Side-chain recognition between an antibody Fv and an acyl carrier protein

The target is an acyl carrier protein from Nonomuraea: MDELTTAVRAAWEQSLNVSVGDDADFFRLGGDSMKAITICAKVEESCQVRPRLRVLFDNPRFDAYVNAVSEIVREKRP

The starting Fv, numbered sequentially along each chain, is: VH: EVKLEESGGGLVQPGGSMKLSCAASGFQFSQLAYDWVRQSPEKGLEWVAEIEDKAFNYAIHYAESVKGRFTVSRDDSKSSVYLQMNSLRAEDTGIYYCSGFVMPYWGQGTLVTVSA VL: QVVLTQSPGIMSASPGEKVTITCSASSSIKHVYWFQQKPGTSPKLWIYSTSRLMSGVPARFRGSGSGTSYSLTISRMEAEDAATYYCQQYVGGRATFGGGTKLEIK

Backbone model:
């Protein structure tokens, strides 16, 4: 979803303080556990579901993370 | 930065009980899932249990080898995780670590020895 | 339940040798994590998401694999690399570890 992708990119850019492309890797951009927690909170604010922190560690590439979050949102909204 | 410290280990007889504690500092404890992992020379690292945070209703999972004997819990107001171990067996002997697997933080471990 | 089988269980390598440690899964998994442990210390996350090095891990380390077959490679063994290495996977709220590979320096 374009709206979901936009919200998640904003969460990453705000937490990492850098521009984030589709192929960006969270940890290569200077991400750490604290920034990951911030991202999860911002995604919850925007998408009304809280992804587990493990989702980011398993999907550190931006496009993969967006896809994982999209699946979580679909499961919560029948 | 999260730091984890395990305590409560010691010597216990087979069939006995023991409660381990894991205290966290330097971070928002309540936003993490926590795992107990034990280590022995015979089996290496063995996952024991996980407790999720409030956002996931504190869901709990146990390894089959400890299910029904061990109970994991947490107290977010004290930044602590607990492992209640009952009906202990010699095979439960090992170093018990508290860890968040999605984070690179492990405690130093606490030794549990189950011996007559 | 997924079983991880590491090979070899123990090995020695001389400085400068290439080292390969394998981790085989009983069914297809998406990623493995690798932990390094030195005697008297707790395990450290070394490689995450199959191939990504944790901060501070020397570039001589490489992780690779997919499906049921994963490996950790050290291009040139150094004395400080002597340790026990564990692979780990996570699915459905449950983790499993491989049996470990003890790597010794000759």
């Amino acid at each position: 979803m374009d709206e979901l992708t936009t919200a998640v990119r904003a969460a990453w850019e705000q937490s990492l303080n850098v521009s984030v492309g589709d192929d960006a890797d969270f940890f290569r951009l200077g991400g750490d556990s604290m920034k990951a927690i911030t991202i999860c909170a911002k995604v919850e604010e925007s998408c009304q579901v809280r992804p587990r922190l493990r989702v980011l560690f398993d999907n550190p590439r931006f496009d993969a993370y967006v896809n994982a979050v999209s699946e979580i949102v679909r499961e919560k909204r029948p | 930065e999260v730091k984890l410290e395990e305590s409560g280990g010691g010597l216990v007889q087979p069939g006995g009980s023991m409660k381990l504690s894991c205290a966290a500092s330097g971070f928002q404890f309540s936003q993490l899932a926590y795992d107990w992992v034990r280590q022995s020379p015979e089996k290496g690292l063995e996952w024991v249990a996980e407790i999720e945070d409030k956002a996931f209703n504190y869901a709990i999972h146990y390894a089959e080898s400890v299910k029904g004997r061990f109970t994991v819990s947490r107290d977010d107001s004290k930044s602590s995780v607990y492992l209640q171990m009952n009906s202990l067996r010699a095979e439960d002997t090992g170093i018990y670590y508290c860890s968040g697997f999605v984070m690179p933080y492990w405690g130093q471990g606490t030794l549990v020895t189950v011996s007559a | 339940q997924v079983v991880l089988t590491q090979s070899p269980g123990i090995m020695s390598a001389s400085p400068g040798e290439k080292v390969t440690i394998t981790c085989s899964a009983s069914s297809s998994i998406k990623h493995v994590y690798w932990f390094q442990q030195k005697p008297g210390t707790s395990p450290k996350l070394w490689i995450y998401s199959t191939s990504r090095l944790m901060s501070g891990v020397p570039a001589r380390f490489r992780g690779s694999g997919s499906g049921t077959s994963y490996s950790l490679t050290i291009s040139r063994m150094e004395a400080e690399d002597a340790a026990t290495y564990y692979c780990q996977q996570y699915v459905g709220g449950r983790a499993t570890f491989g049996g470990g590979t003890k790597l010794e320096i000759k």

All structures here are modelled, and every effect on binding is a prediction rather than a measurement.

After H:Asp35→Lys + L:Tyr90→Phe (H: and L: mark the binder's heavy and light chains; target residues have no prefix), the predicted affinity is lower. Originally, L:Tyr90 rests against Arg54, while H:Asp35 has no lasting target contact. The variant cannot be placed reliably on the target, so the cause is unclear, and the starting design remains the running best.

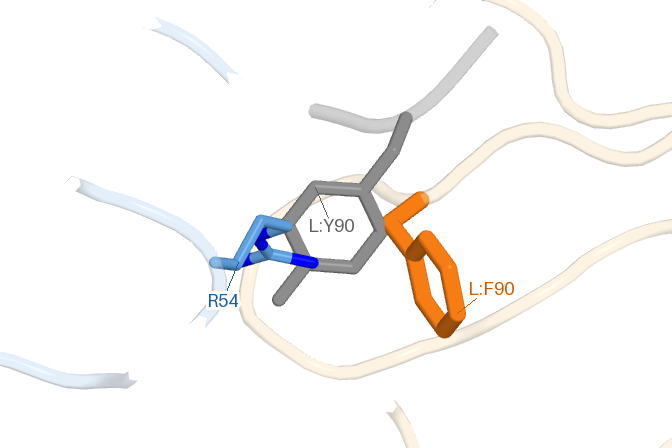
L:Tyr90→Phe beside Arg54, with the old side chain gray, the new one orange and the target blue. The close-ups each come from a single predicted structure, whose polar contacts are dashed; the text goes by what most predictions agree on, which may be fewer bonds.

For H:Asp35→Gly + H:Phe101→Tyr + L:Tyr33→Leu, the binding outlook is likely negative. Leucine cannot reproduce the hydrogen bond from L:Tyr33 to Asp58, which may matter, but the modelled arrangement is too uncertain to blame any one substitution.

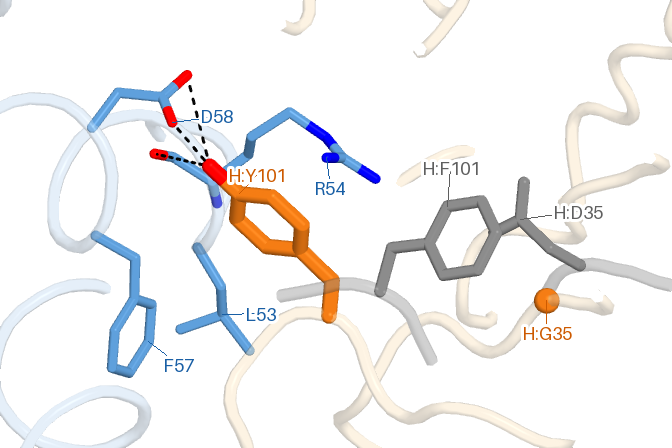
H:Phe101→Tyr + H:Asp35→Gly with Leu53, Arg54, Phe57 and Asp58.

The H:Phe56→His + H:Pro104→Gly form is predicted to grip the target far more tightly and becomes the running best. In CDR-H2, histidine preserves the packing against Arg52 and adds a hydrogen bond to the Arg50 backbone. In CDR-H3, proline only grazes Ser33 and glycine makes no stable contact, but its flexibility may help the loop settle: H:Phe101 now meets Ser33 and Ala36. H:Gln31 also gains a hydrogen bond to Arg50. Either substitution, or both, could be responsible.

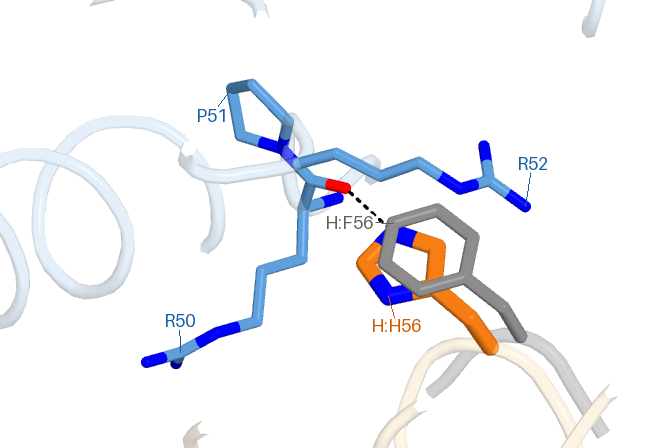
H:Phe56→His with Arg50, Pro51 and Arg52.

With H:Val102→Arg, the modelled complex seems far more loosely bound. This CDR-H3 valine sits against Leu53, Arg54 and Phe57, whereas arginine loses Leu53. A long, positive side chain probably suits neither the hydrophobic patch nor the neighboring charge of Arg54.

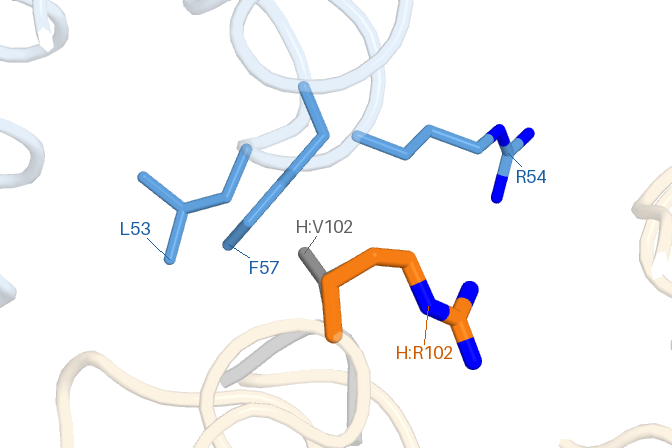
H:Val102→Arg with Leu53, Arg54 and Phe57.

The predicted interface after H:Gln28→Leu + H:His56→Phe is about as stable as before, and the variant is not kept. The CDR-H1 leucine retains Met34 and Ile37 and adds Ser33. Phenylalanine lies against Arg50 and Arg52, but the hydrogen bonds from H:His56 and H:Gln31 to Arg50 disappear. Either leucine compensates, or the earlier gain owes much to H:Gly104.

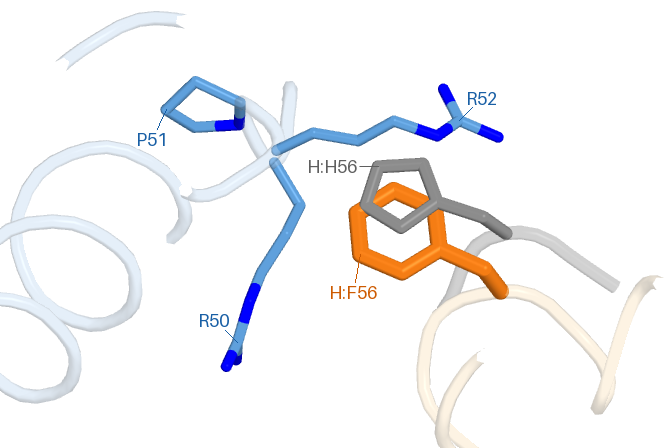
H:His56→Phe with Arg50, Pro51 and Arg52.

H:Gln28→Val + H:Val102→Tyr + L:Ser49→Ile is expected to strongly disfavor complex formation. Both heavy-chain positions keep their partners, and tyrosine adds a hydrogen bond to the Arg54 backbone. However, the bonds from L:Ser49 and L:His31 to the Asp58 backbone vanish, as does that from H:His56 to the Arg50 backbone. Added bulk may shift the loops out of register.

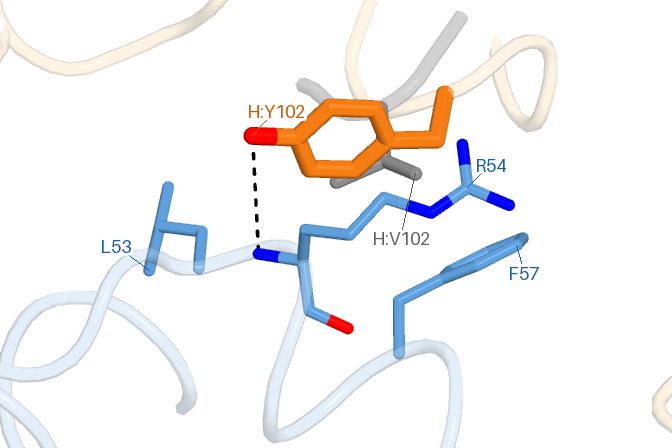
H:Val102→Tyr with Leu53, Arg54 and Phe57.

After H:Phe101→Pro, the computed affinity is lower. The phenyl ring spans Ser33, Ala36, Leu53 and Phe57, while proline reaches only Leu53. Hydrogen bonds from H:Tyr105 to Ser33 and from L:Tyr33 to the Asp58 backbone also go. Proline appears too small to cover this helical surface and may distort the loop.

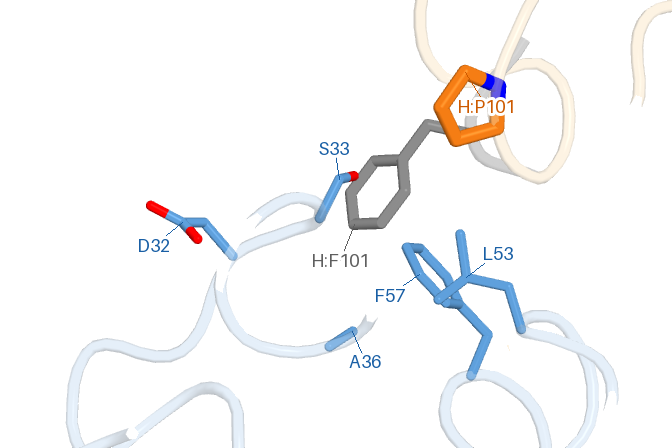
H:Phe101→Pro with Ser33, Ala36, Leu53 and Phe57.

The binding outlook for H:Leu32→Phe is likely neutral, and leucine stays. The larger CDR-H1 side chain keeps Ile37 and reaches Leu53, and H:Glu50 gains a salt bridge to Arg54. The contacts do not explain why these additions bring no benefit.

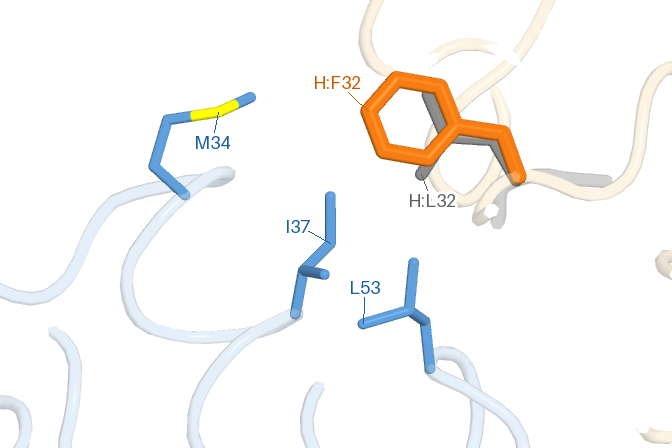
H:Leu32→Phe with Met34, Ile37 and Leu53.

The H:Gln31→Glu + H:Ala55→Ser + L:Tyr90→Lys form is predicted to grip about as tightly as the running best, which stands. Glutamate turns the hydrogen bond with Arg50 into a salt bridge, serine stays against Arg50, and lysine stays against Arg54. Elsewhere, new light-chain contacts with Arg54 may be offset by lost packing at Ser33 and Pro60.

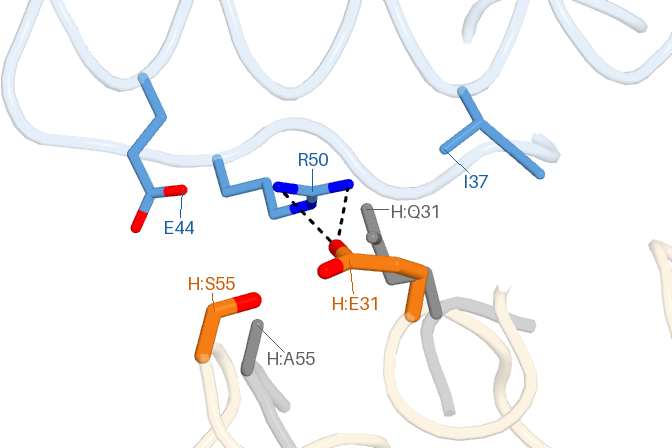
H:Gln31→Glu + H:Ala55→Ser with Ile37, Glu44 and Arg50.

With H:Tyr105→Phe + L:Arg52→Leu + L:Tyr90→Phe, the modelled complex seems about as tightly bound, and nothing is carried forward. The three positions still touch Ser33, Pro60 and Arg54, respectively. A hydrogen bond to Ser33 and a salt bridge to Asp25 are lost, perhaps balanced by removing the positive charge of L:Arg52 from beside Arg28.

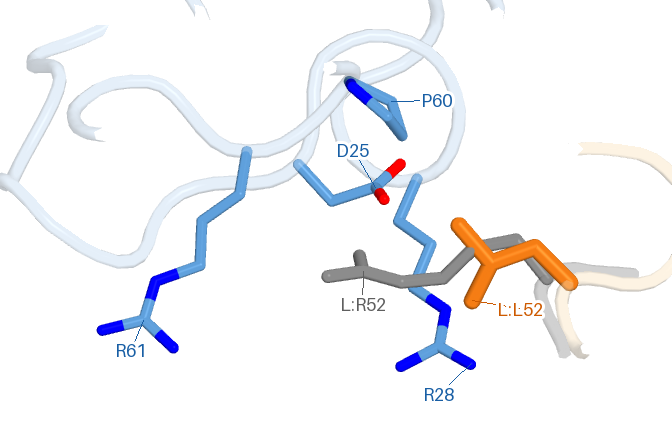
L:Arg52→Leu with Asp25, Arg28 and Pro60.

The interface after H:Gln31→Glu alone is predicted to be about as stable as before, so glutamine stays. Contact with Ile37 persists and a salt bridge replaces the hydrogen bond to Arg50, while L:Tyr33 loses its bond to the Asp58 backbone. The ion pair may barely repay the cost of shedding water.

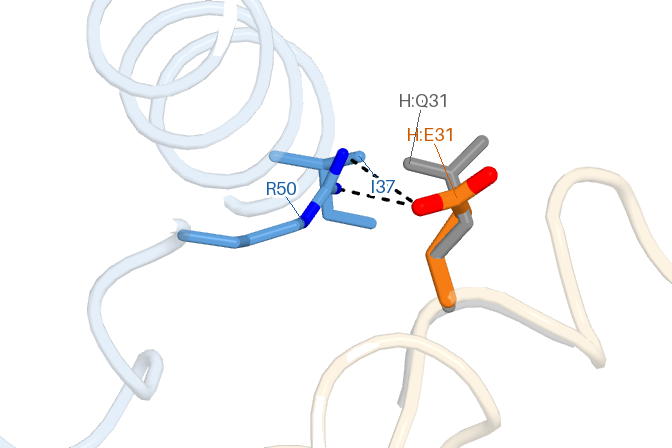
H:Gln31→Glu with Ile37 and Arg50.

H:Gln28→Leu + H:His56→Glu likely disfavors complex formation, by a large predicted margin. Leucine here loses Met34 and only brushes Ile37. Glutamate keeps Arg52 and pairs with Lys76 but gives up the Arg50 backbone bond. Since the same leucine is tolerated alongside H:Phe56, glutamate is the likelier cause, suggesting that Arg52 prefers a flat ring at this position.

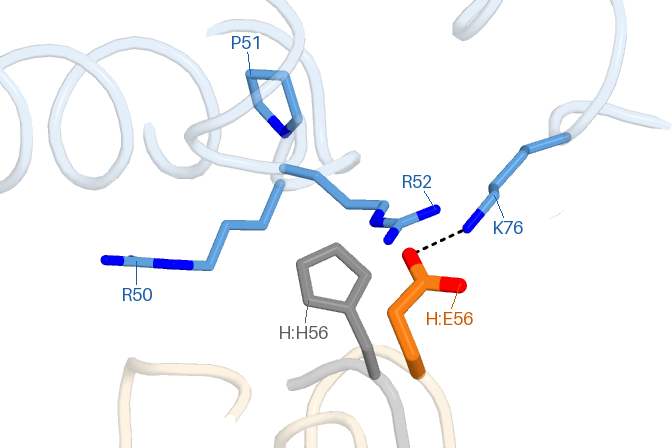
H:His56→Glu with Arg50, Arg52 and Lys76.

After H:Phe101→Ser + L:Tyr33→Pro, the expected affinity is lower. Serine exchanges the ring's broad packing for a hydrogen bond to Ser33. In CDR-L1, proline abandons the tyrosine's contact with Phe57 and its bonds to the side chain and backbone of Asp58. Both losses plausibly contribute.

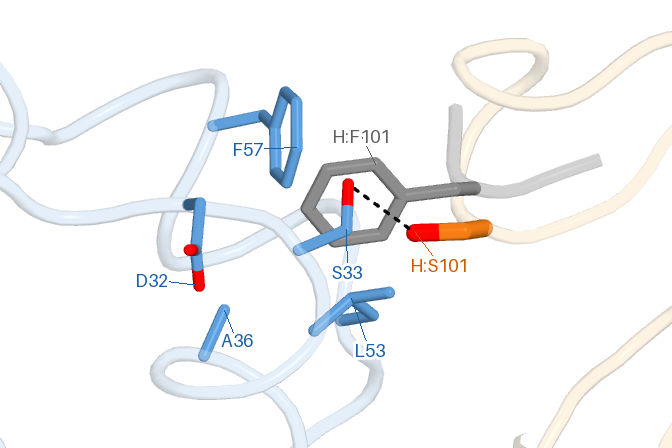
H:Phe101→Ser with Ser33, Ala36, Leu53 and Phe57.

For L:Ser49→Phe, the predicted binding outlook is strongly negative. This CDR-L2 serine touches Pro60 and hydrogen-bonds to the Asp58 backbone. Phenylalanine contacts both residues but cannot make that bond, and L:Tyr33 loses its own bond to the same backbone. A small polar side chain probably permits a closer approach.

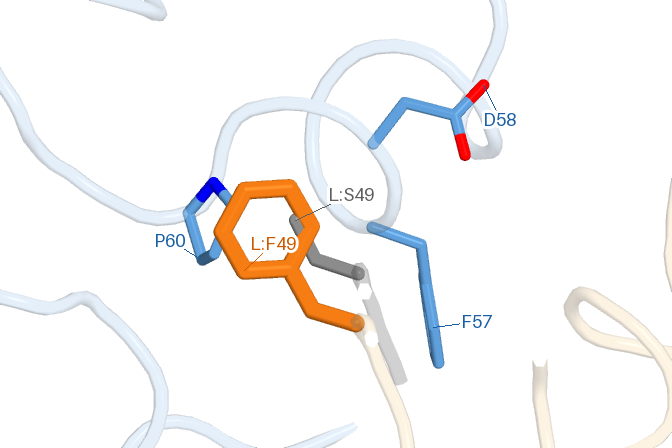
L:Ser49→Phe with Phe57, Asp58 and Pro60.

The H:Phe101→Trp + L:Tyr48→Lys form is computed to grip far less tightly. Tryptophan keeps all the phenylalanine's partners, while lysine, in the framework, retains Phe27 and Phe57 but loses Pro60. H:Tyr105 also leaves Ser33, and L:Tyr33 leaves Phe57. Crowding by the larger ring, a charge on a hydrophobic surface, or both could be responsible.

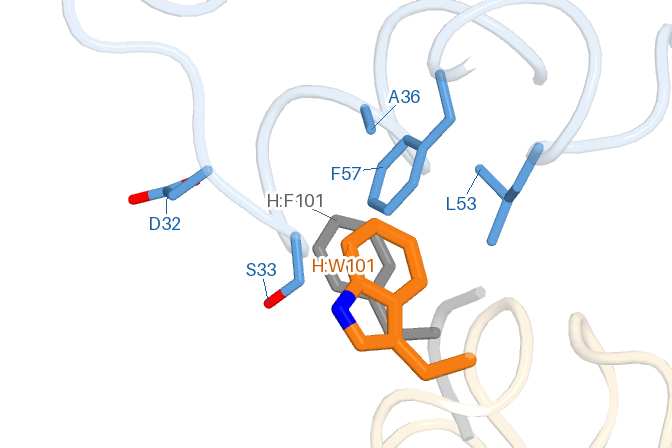
H:Phe101→Trp with Ser33, Ala36, Leu53 and Phe57.

With L:Arg52→Tyr, the modelled complex seems more tightly bound, and this variant becomes the running best. The CDR-L2 arginine pairs with Asp25 but lies near the like charge of Arg28. Tyrosine keeps Pro60 and lies against Asp25, so relief from repulsion together with ring packing probably outweighs the lost salt bridge.

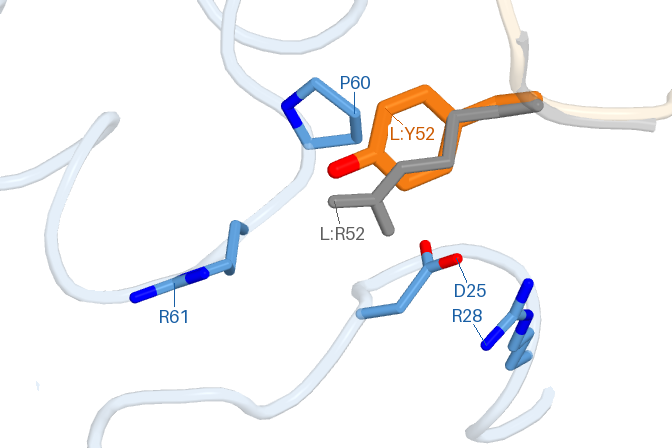
L:Arg52→Tyr with Asp25, Arg28 and Pro60.

The interface after H:Gln31→Glu + L:Tyr90→His + L:Ala95→Tyr is predicted to be more stable, and all three substitutions are kept. Glutamate retains Ile37 and forms a salt bridge with Arg50. In CDR-L3, histidine stays against Arg54, and tyrosine hydrogen-bonds to that residue where alanine makes no lasting contact. The glutamate's earlier neutrality points toward CDR-L3, though neither substitution there is tested alone.

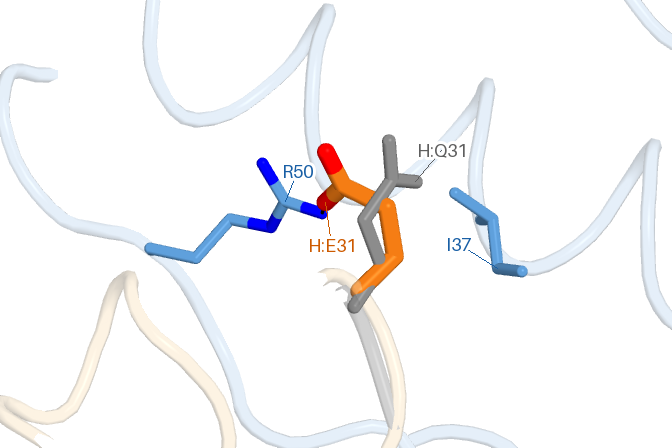
H:Gln31→Glu with Ile37 and Arg50.

This last variant is the overall best, predicted to bind far better than the start, with a confidently modelled interface. It carries H:Gln31→Glu + H:Phe56→His + H:Pro104→Gly + L:Arg52→Tyr + L:Tyr90→His + L:Ala95→Tyr, giving the sequence: VH: EVKLEESGGGLVQPGGSMKLSCAASGFQFSELAYDWVRQSPEKGLEWVAEIEDKAHNYAIHYAESVKGRFTVSRDDSKSSVYLQMNSLRAEDTGIYYCSGFVMGYWGQGTLVTVSA VL: QVVLTQSPGIMSASPGEKVTITCSASSSIKHVYWFQQKPGTSPKLWIYSTSYLMSGVPARFRGSGSGTSYSLTISRMEAEDAATYYCQQHVGGRYTFGGGTKLEIK

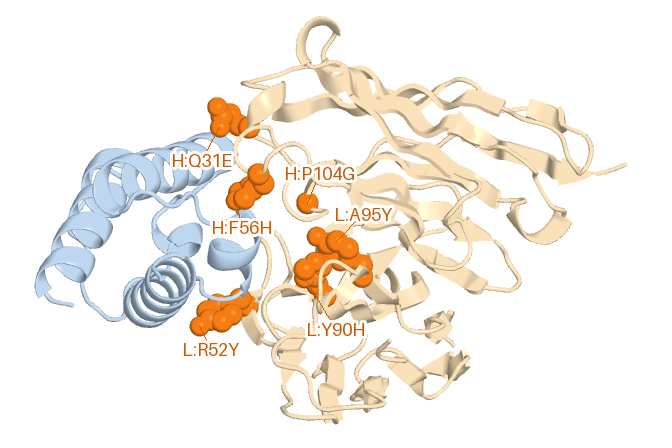
The final complex, with the target pale blue, the binder pale orange and side chains that differ from the start as orange spheres.

For this target, the predictions favor a hydrophobic center around Leu53 and Phe57, covered by aromatic H:Phe101 and compact H:Val102, with L:Tyr48 extending to Phe27 and Pro60. Beside it, they favor hydrogen bonds to Asp58 from L:Tyr33 and the small L:Ser49. Around this center, they prefer a ring at H:56 together with glycine at H:104, an uncharged aromatic at L:52, and polar rings at L:90 and L:95 facing Arg54. They disfavor arginine at H:102, proline at H:101, bulky hydrophobic residues at L:49 and probably glutamate at H:56. An added salt bridge does not by itself ensure a predicted gain.